# A nanobody at the strands and helices of ThiS

A leucine at the end of a helix, just before a lysine-bearing loop, is the landmark of this site on the thiamine biosynthesis protein ThiS from Neorickettsia. All structures and outcomes here are computed, and none comes from a laboratory measurement.

Target sequence: MSDKEKIIINVNGDNIAVEPGTTLSDLVHLLKLDTSQMAVELNQIIIPRSLYGEHVLKAGDSVEIVEFVGGG

Starting nanobody: QVQLQESGGGLVMTGGSLRLSCAVSGRTFTVLSVAWFRQAPGKEREFVSGMAIILGPTYSADSVKDRFTISRDKTKNTVYLQMNSLKPEDTAVYYCAASYIPISDPGFDESDANYWGQGTQVTVSS

This is the structural model for those sequences.
């Protein structure tokens, strides 16, 4: 796949490019996020961590990632 | 294409402070991390501090981690390096670099940079 085929998604208010077929699981891995300490919303719907691999991102998707702070 | 423009360098006394800016423009949605490097005369370019664009850690070289802070203003798409308690050994040309991959421990390898700015001179006098 070439860069010309990438899709644009919004993550925490920033637009980023990802390959077509990227899942939520792929996204959190790409961003090197610790999935044990976060929650993810895809288009305003909370997605359980066990289901990240089942959600393929589409152009224009809105992803909100919230990290939990320790001790709280 | 991504364009990086550094600014904010100059001459400062030992113990002083400067804030460097790196304005990021162009195809900014391809950028996942931004970092500052520096190169003193006769030395190799070295990592100073870097950050992920989307959530995640900042990393700084041990020699600066208690004195330098990296941050970003999303509305201006600008990354800053706040340099406090400056020392003569901080004298260098400071470069902004951007990468298609996120920053990871222990930081940002120079070979991972996809774009570089032209650099801004910082000179710390005694």

Residues are numbered sequentially along each chain, without an antibody numbering scheme, which makes that leucine the target's Leu31. Each step edits the parent sequence, meaning the best binder so far, and is compared with it.

## The binder's CDR loops

Step 1. What happens with I53Y/P102Y, which puts tyrosines into CDR2 and CDR3?

Prediction: Computed binding goes down. Neither the starting nanobody nor this variant can be placed reliably on ThiS, so contacts cannot explain the loss.

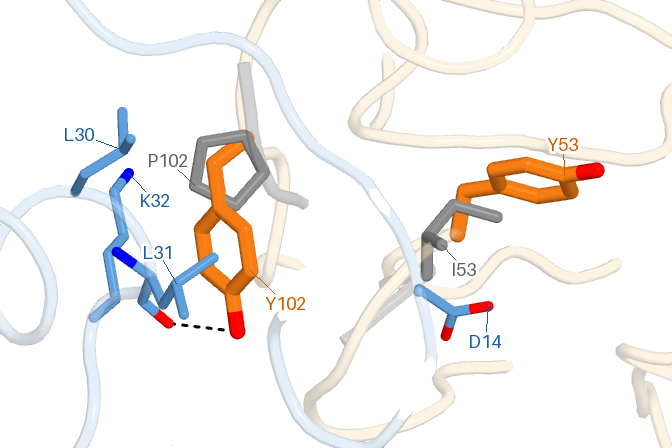
I53Y/P102Y near target Asp14, Leu30, Leu31 and Lys32, with old side chains gray, new ones orange and target residues blue. These views use one predicted model apiece and draw its polar contacts as dashes; the text follows the consensus of the predictions, so the two can differ.

Step 2. How does L32F, an aromatic ring for a leucine in CDR1, fare?

Prediction: It comes out behind. The side chain stays hydrophobic and grows, but its partners on the target, if any, are uncertain before and after.

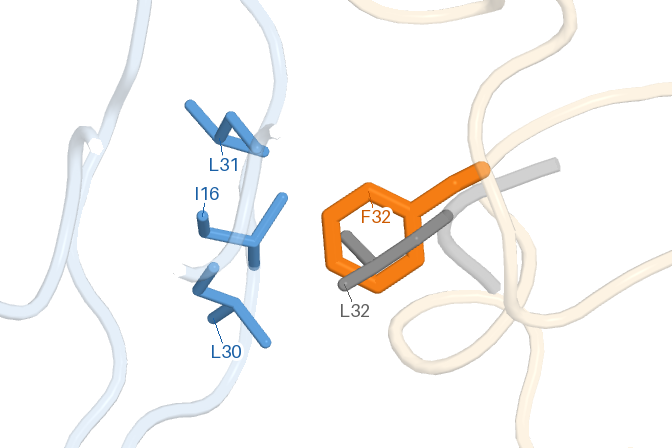
L32F with target Ile16, Leu30 and Leu31.

Step 3. What about L32I/P102R, which reshapes that leucine and adds a positive charge to CDR3?

Prediction: The calculation disfavors the pair. There is no dependable binding position to inspect, and this step does not separate the two edits.

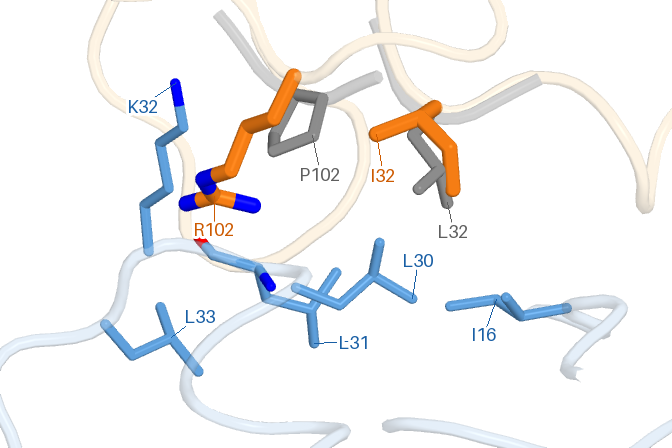
L32I/P102R with target Ile16, Leu30, Leu31, Lys32 and Leu33.

Step 4. What does L55I do in CDR2?

Prediction: Computed binding is essentially unchanged, and the edit is not kept. The swap preserves size and hydrophobicity, and the binder's placement remains unresolved.

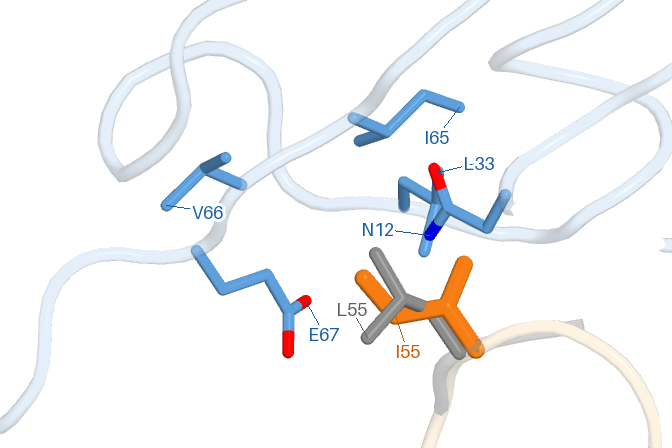
L55I with target Asn12, Leu33, Ile65, Val66 and Glu67.

Step 5. And L32I on its own?

Prediction: This variant is expected to be a weaker binder. Moving the side chain's branch closer to the backbone carries a cost even without P102R, though no trustworthy contacts show why.

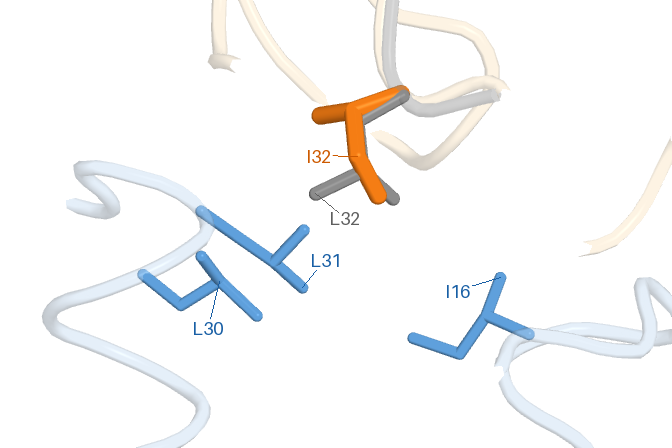
L32I with target Ile16, Leu30 and Leu31.

Step 6. What follows from L55W/P102L, which adds hydrophobic bulk to CDR2 and CDR3?

Prediction: Predicted affinity is lower. The larger side chains leave the binder without a settled position, and neither can be blamed individually.

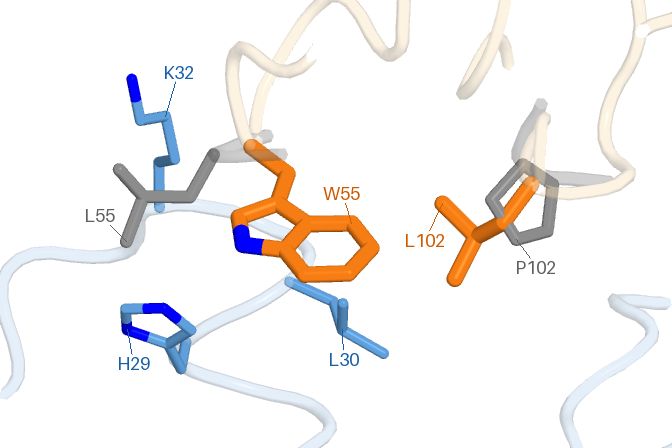
L55W/P102L with target His29, Leu30 and Lys32, the old binder overlaid on the new pose.

Step 7. How does CDR3 respond to a negative charge, P102D?

Prediction: The edit falls behind the parent sequence. Aspartate removes proline's backbone restraint as well as adding charge, and the complex is too uncertain to show which matters.

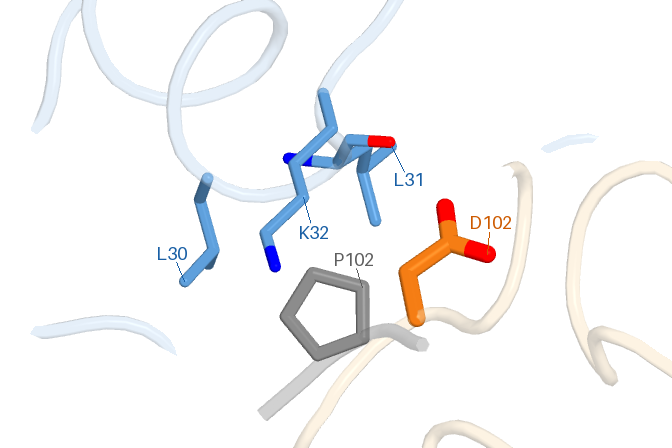
P102D with target Leu30, Leu31 and Lys32.

Step 8. What comes of L32G/P102I, which removes a CDR1 side chain and puts a branched one in CDR3?

Prediction: Computed binding drops, with no reliable contacts to account for it. The starting nanobody is still the parent sequence.

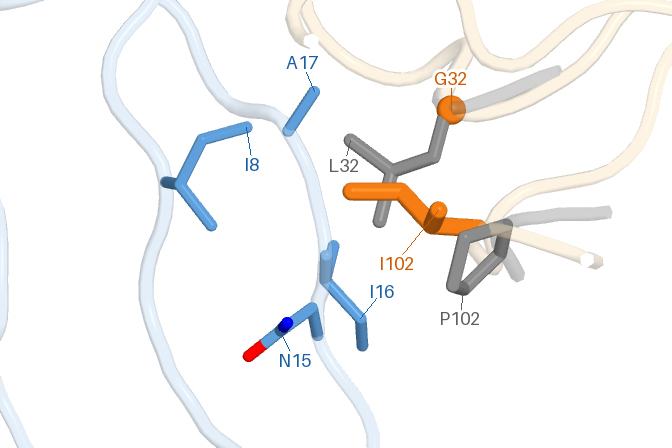
L32G/P102I with target Ile8, Asn15, Ile16 and Ala17, the old binder overlaid on the new pose.

Step 9. What does F29D, a small acid for an aromatic ring in CDR1, do?

Prediction: Predicted affinity is far higher, and F29D enters the parent sequence. The binder, previously hard to place, now takes a well-defined position. Its Asp29 rests against the target's strand residues Ile8, Asn15, Ile16 and Ala17, and its backbone hydrogen-bonds to the backbone of Ala17.

That bond does not use the acidic group. One plausible reading is that the smaller, polar side chain lets CDR1 lie along the strand in a way that phenylalanine does not.

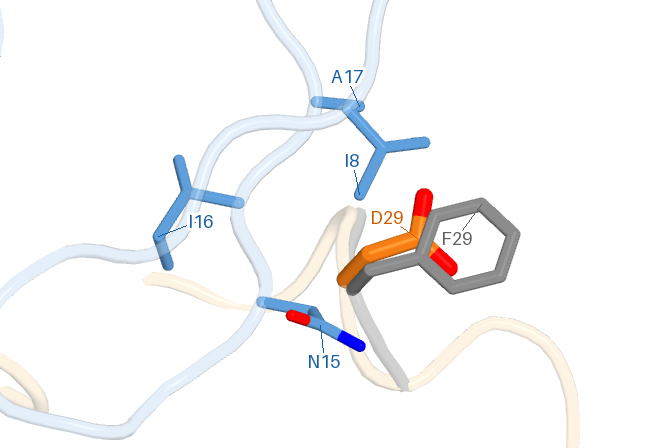
F29D with target Ile8, Asn15, Ile16 and Ala17.

## Around the target's Leu31 and the following loop

Step 10. What is the effect of P102S in CDR3?

Prediction: The edit comes out ahead and is carried forward. The binder's Pro102 lies against target Leu31 and Lys32. Serine keeps those contacts, adds a hydrogen bond to the backbone of Leu31, and bonds to Lys32 through its own backbone. Helix ends often leave backbone groups unpaired, which may be why a small hydroxyl side chain suits this spot.

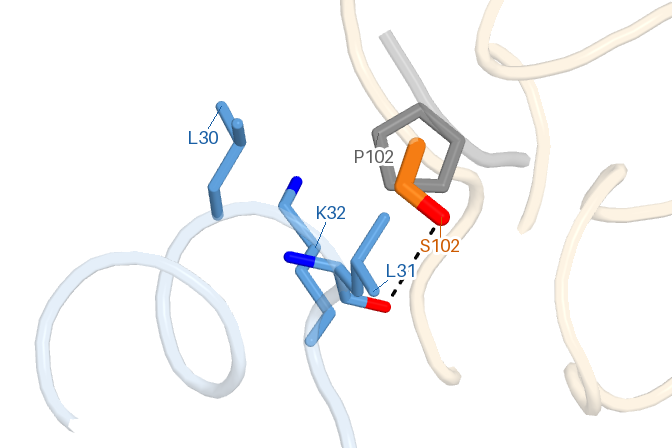
P102S with target Leu30, Leu31 and Lys32.

Step 11. How does L55F fare in CDR2?

Prediction: It is disfavored by the calculation, so leucine stays. The binder's Leu55 touches target Ile65, while phenylalanine also reaches Leu33, Met38 and Glu67. The wider contact does not explain the loss, although a rigid, flat ring may fit this surface less comfortably.

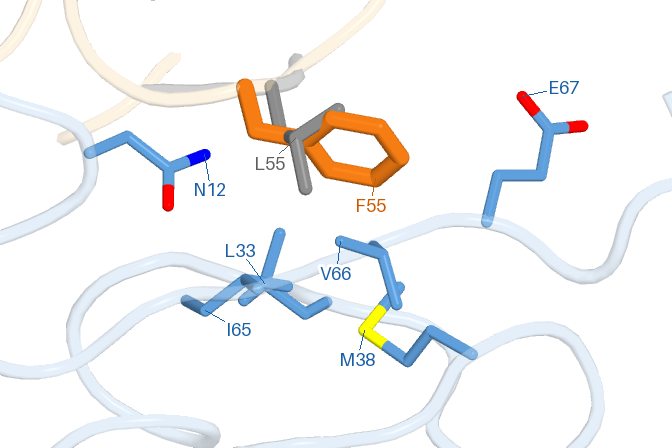
L55F with target Leu33, Met38, Ile65 and Glu67.

Step 12. What if S102Y puts the CDR3 hydroxyl on an aromatic ring?

Prediction: Computed binding goes down sharply, and serine is retained. Tyrosine still meets target Leu31 and Lys32 and keeps the hydrogen bond from its backbone to Lys32, but the bond to the backbone of Leu31 disappears. This suggests that the hydroxyl must sit close to the binder's main chain to reach its partner. The ring's bulk may add to the cost.

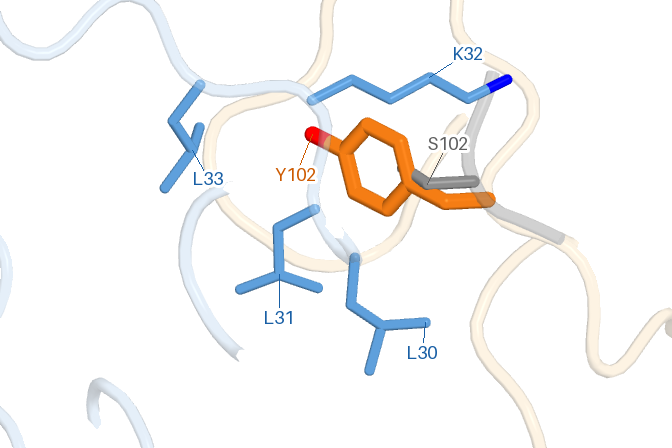
S102Y with target Leu30, Leu31, Lys32 and Leu33.

## The patch between strand and helix

Step 13. What happens when CDR1 takes R27K/L32N?

Prediction: The variant is expected to be a much weaker binder and is dropped. In the parent sequence, Arg27 only grazes target Ile8 and Ala17, while Leu32 nestles against target Ile16, Leu30 and Leu31. After the edits, the binder loses its defined position. A polar amide facing that hydrophobic patch seems the likelier cause, but neither edit is tested alone.

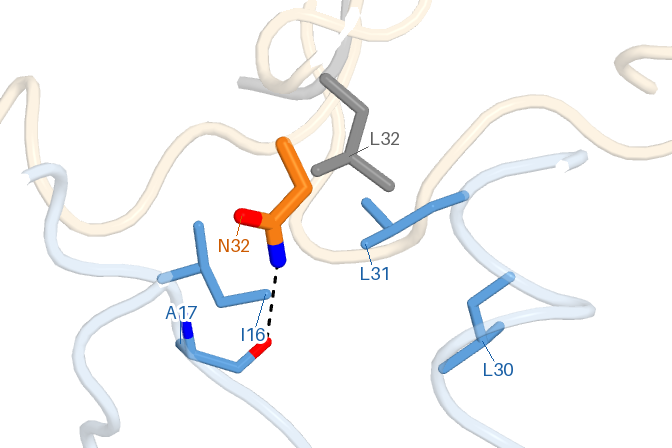
L32N with target Ile16, Ala17, Leu30 and Leu31.

Step 14. What does a positive charge in CDR2, I54K, bring?

Prediction: Predicted affinity is far lower, so isoleucine stays. The binder's Ile54 sits against target Val11, Asp14, Ile16 and Leu31, and with lysine the complex becomes uncertain. Lysine could in principle pair with Asp14, but the other neighbors are hydrophobic, and burying a charge among them is probably costly.

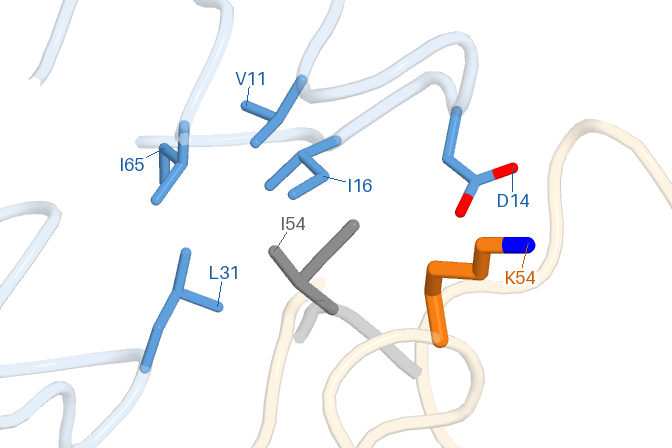
I54K with target Val11, Asp14, Ile16, Leu31 and Ile65.

Step 15. How about I54L/S102A, which moves a branch in CDR2 and removes a hydroxyl in CDR3?

Prediction: The pair comes out far behind and is set aside. The binder can no longer be placed with confidence. Alanine cannot make a side-chain hydrogen bond to target Leu31, and leucine may fit less well than isoleucine against target Val11 and Ile16. Either change, or both, could be responsible.

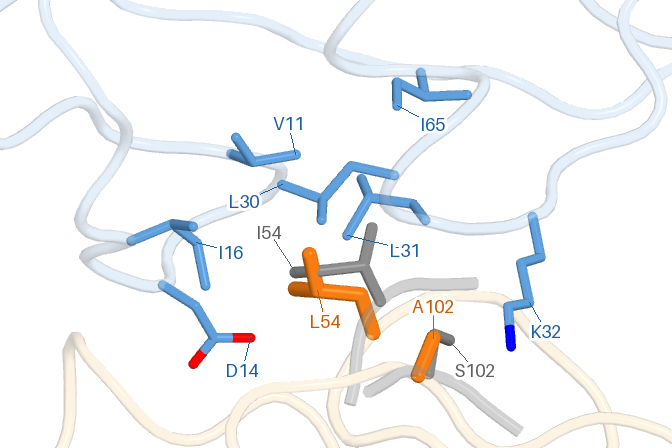
I54L/S102A with target Val11, Asp14, Ile16, Leu31 and Lys32.

## The target's N-terminal region

Step 16. What results from T30L/Y100K, a leucine in CDR1 and a lysine in CDR3?

Prediction: The calculation strongly favors the pair, and both edits are kept. Beforehand, the binder's Thr30 only brushes target Ala17, and its Tyr100 has no consistent partner. Afterward, the binder's Leu30 leans on target Asp3, and Lys100 forms a salt bridge with that same aspartate. Engaging Asp3 from both loops plausibly extends the interface, though the gain cannot be assigned to either edit alone.

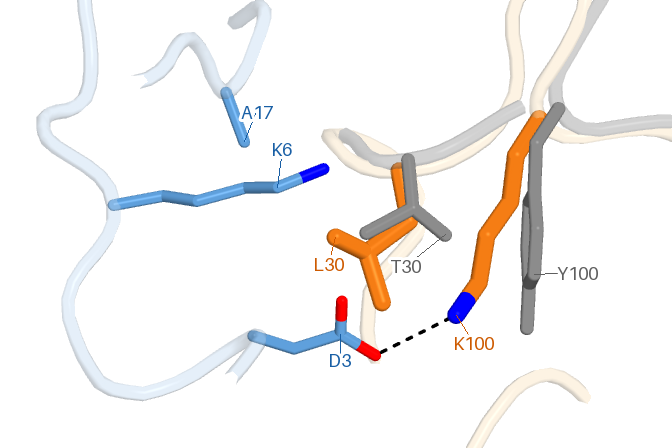
T30L/Y100K with target Asp3, Lys6 and Ala17.

## The whole interface

The best design overall carries F29D/T30L/Y100K/P102S, and its predicted affinity is far higher than that of the starting nanobody.

Final sequence: QVQLQESGGGLVMTGGSLRLSCAVSGRTDLVLSVAWFRQAPGKEREFVSGMAIILGPTYSADSVKDRFTISRDKTKNTVYLQMNSLKPEDTAVYYCAASKISISDPGFDESDANYWGQGTQVTVSS

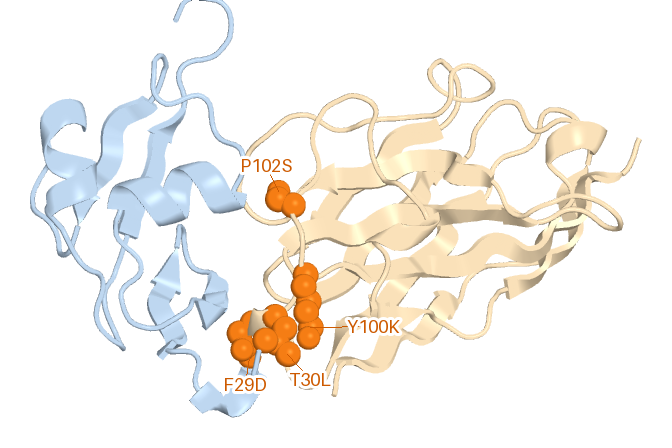
The final complex, with the target pale blue, the binder pale orange and side chains that differ from the start as orange spheres.

What does ThiS want from a binder?

The predictions favor an aliphatic center. The binder's Leu32 and Ile54 cover the patch around target Ile16 and Leu31, while its Leu55 meets target Leu33, Ile65 and Glu67 in the final complex.

Around that center, they favor small polar residues where the binder approaches the target's backbone: Asp29 beside target Ala17, and Ser102 at target Leu31 and Lys32. They also favor the binder's Leu30 and Lys100 together at target Asp3. In the modelled complex, framework Arg72 and Lys74 form salt bridges with target Asp14, Lys74 hydrogen-bonds to the backbone of target Asn12, and the binder's Ser104 touches target Lys32, although no step tests these positions.

The predictions disfavor aromatic rings at binder positions 29, 55 and 102 and lysine at 54. Less certainly, because the evidence comes from paired edits, they disfavor asparagine or glycine at 32. At 55 and 102, the calculation prefers the compact leucine and serine even though a ring touches the same target residues or more.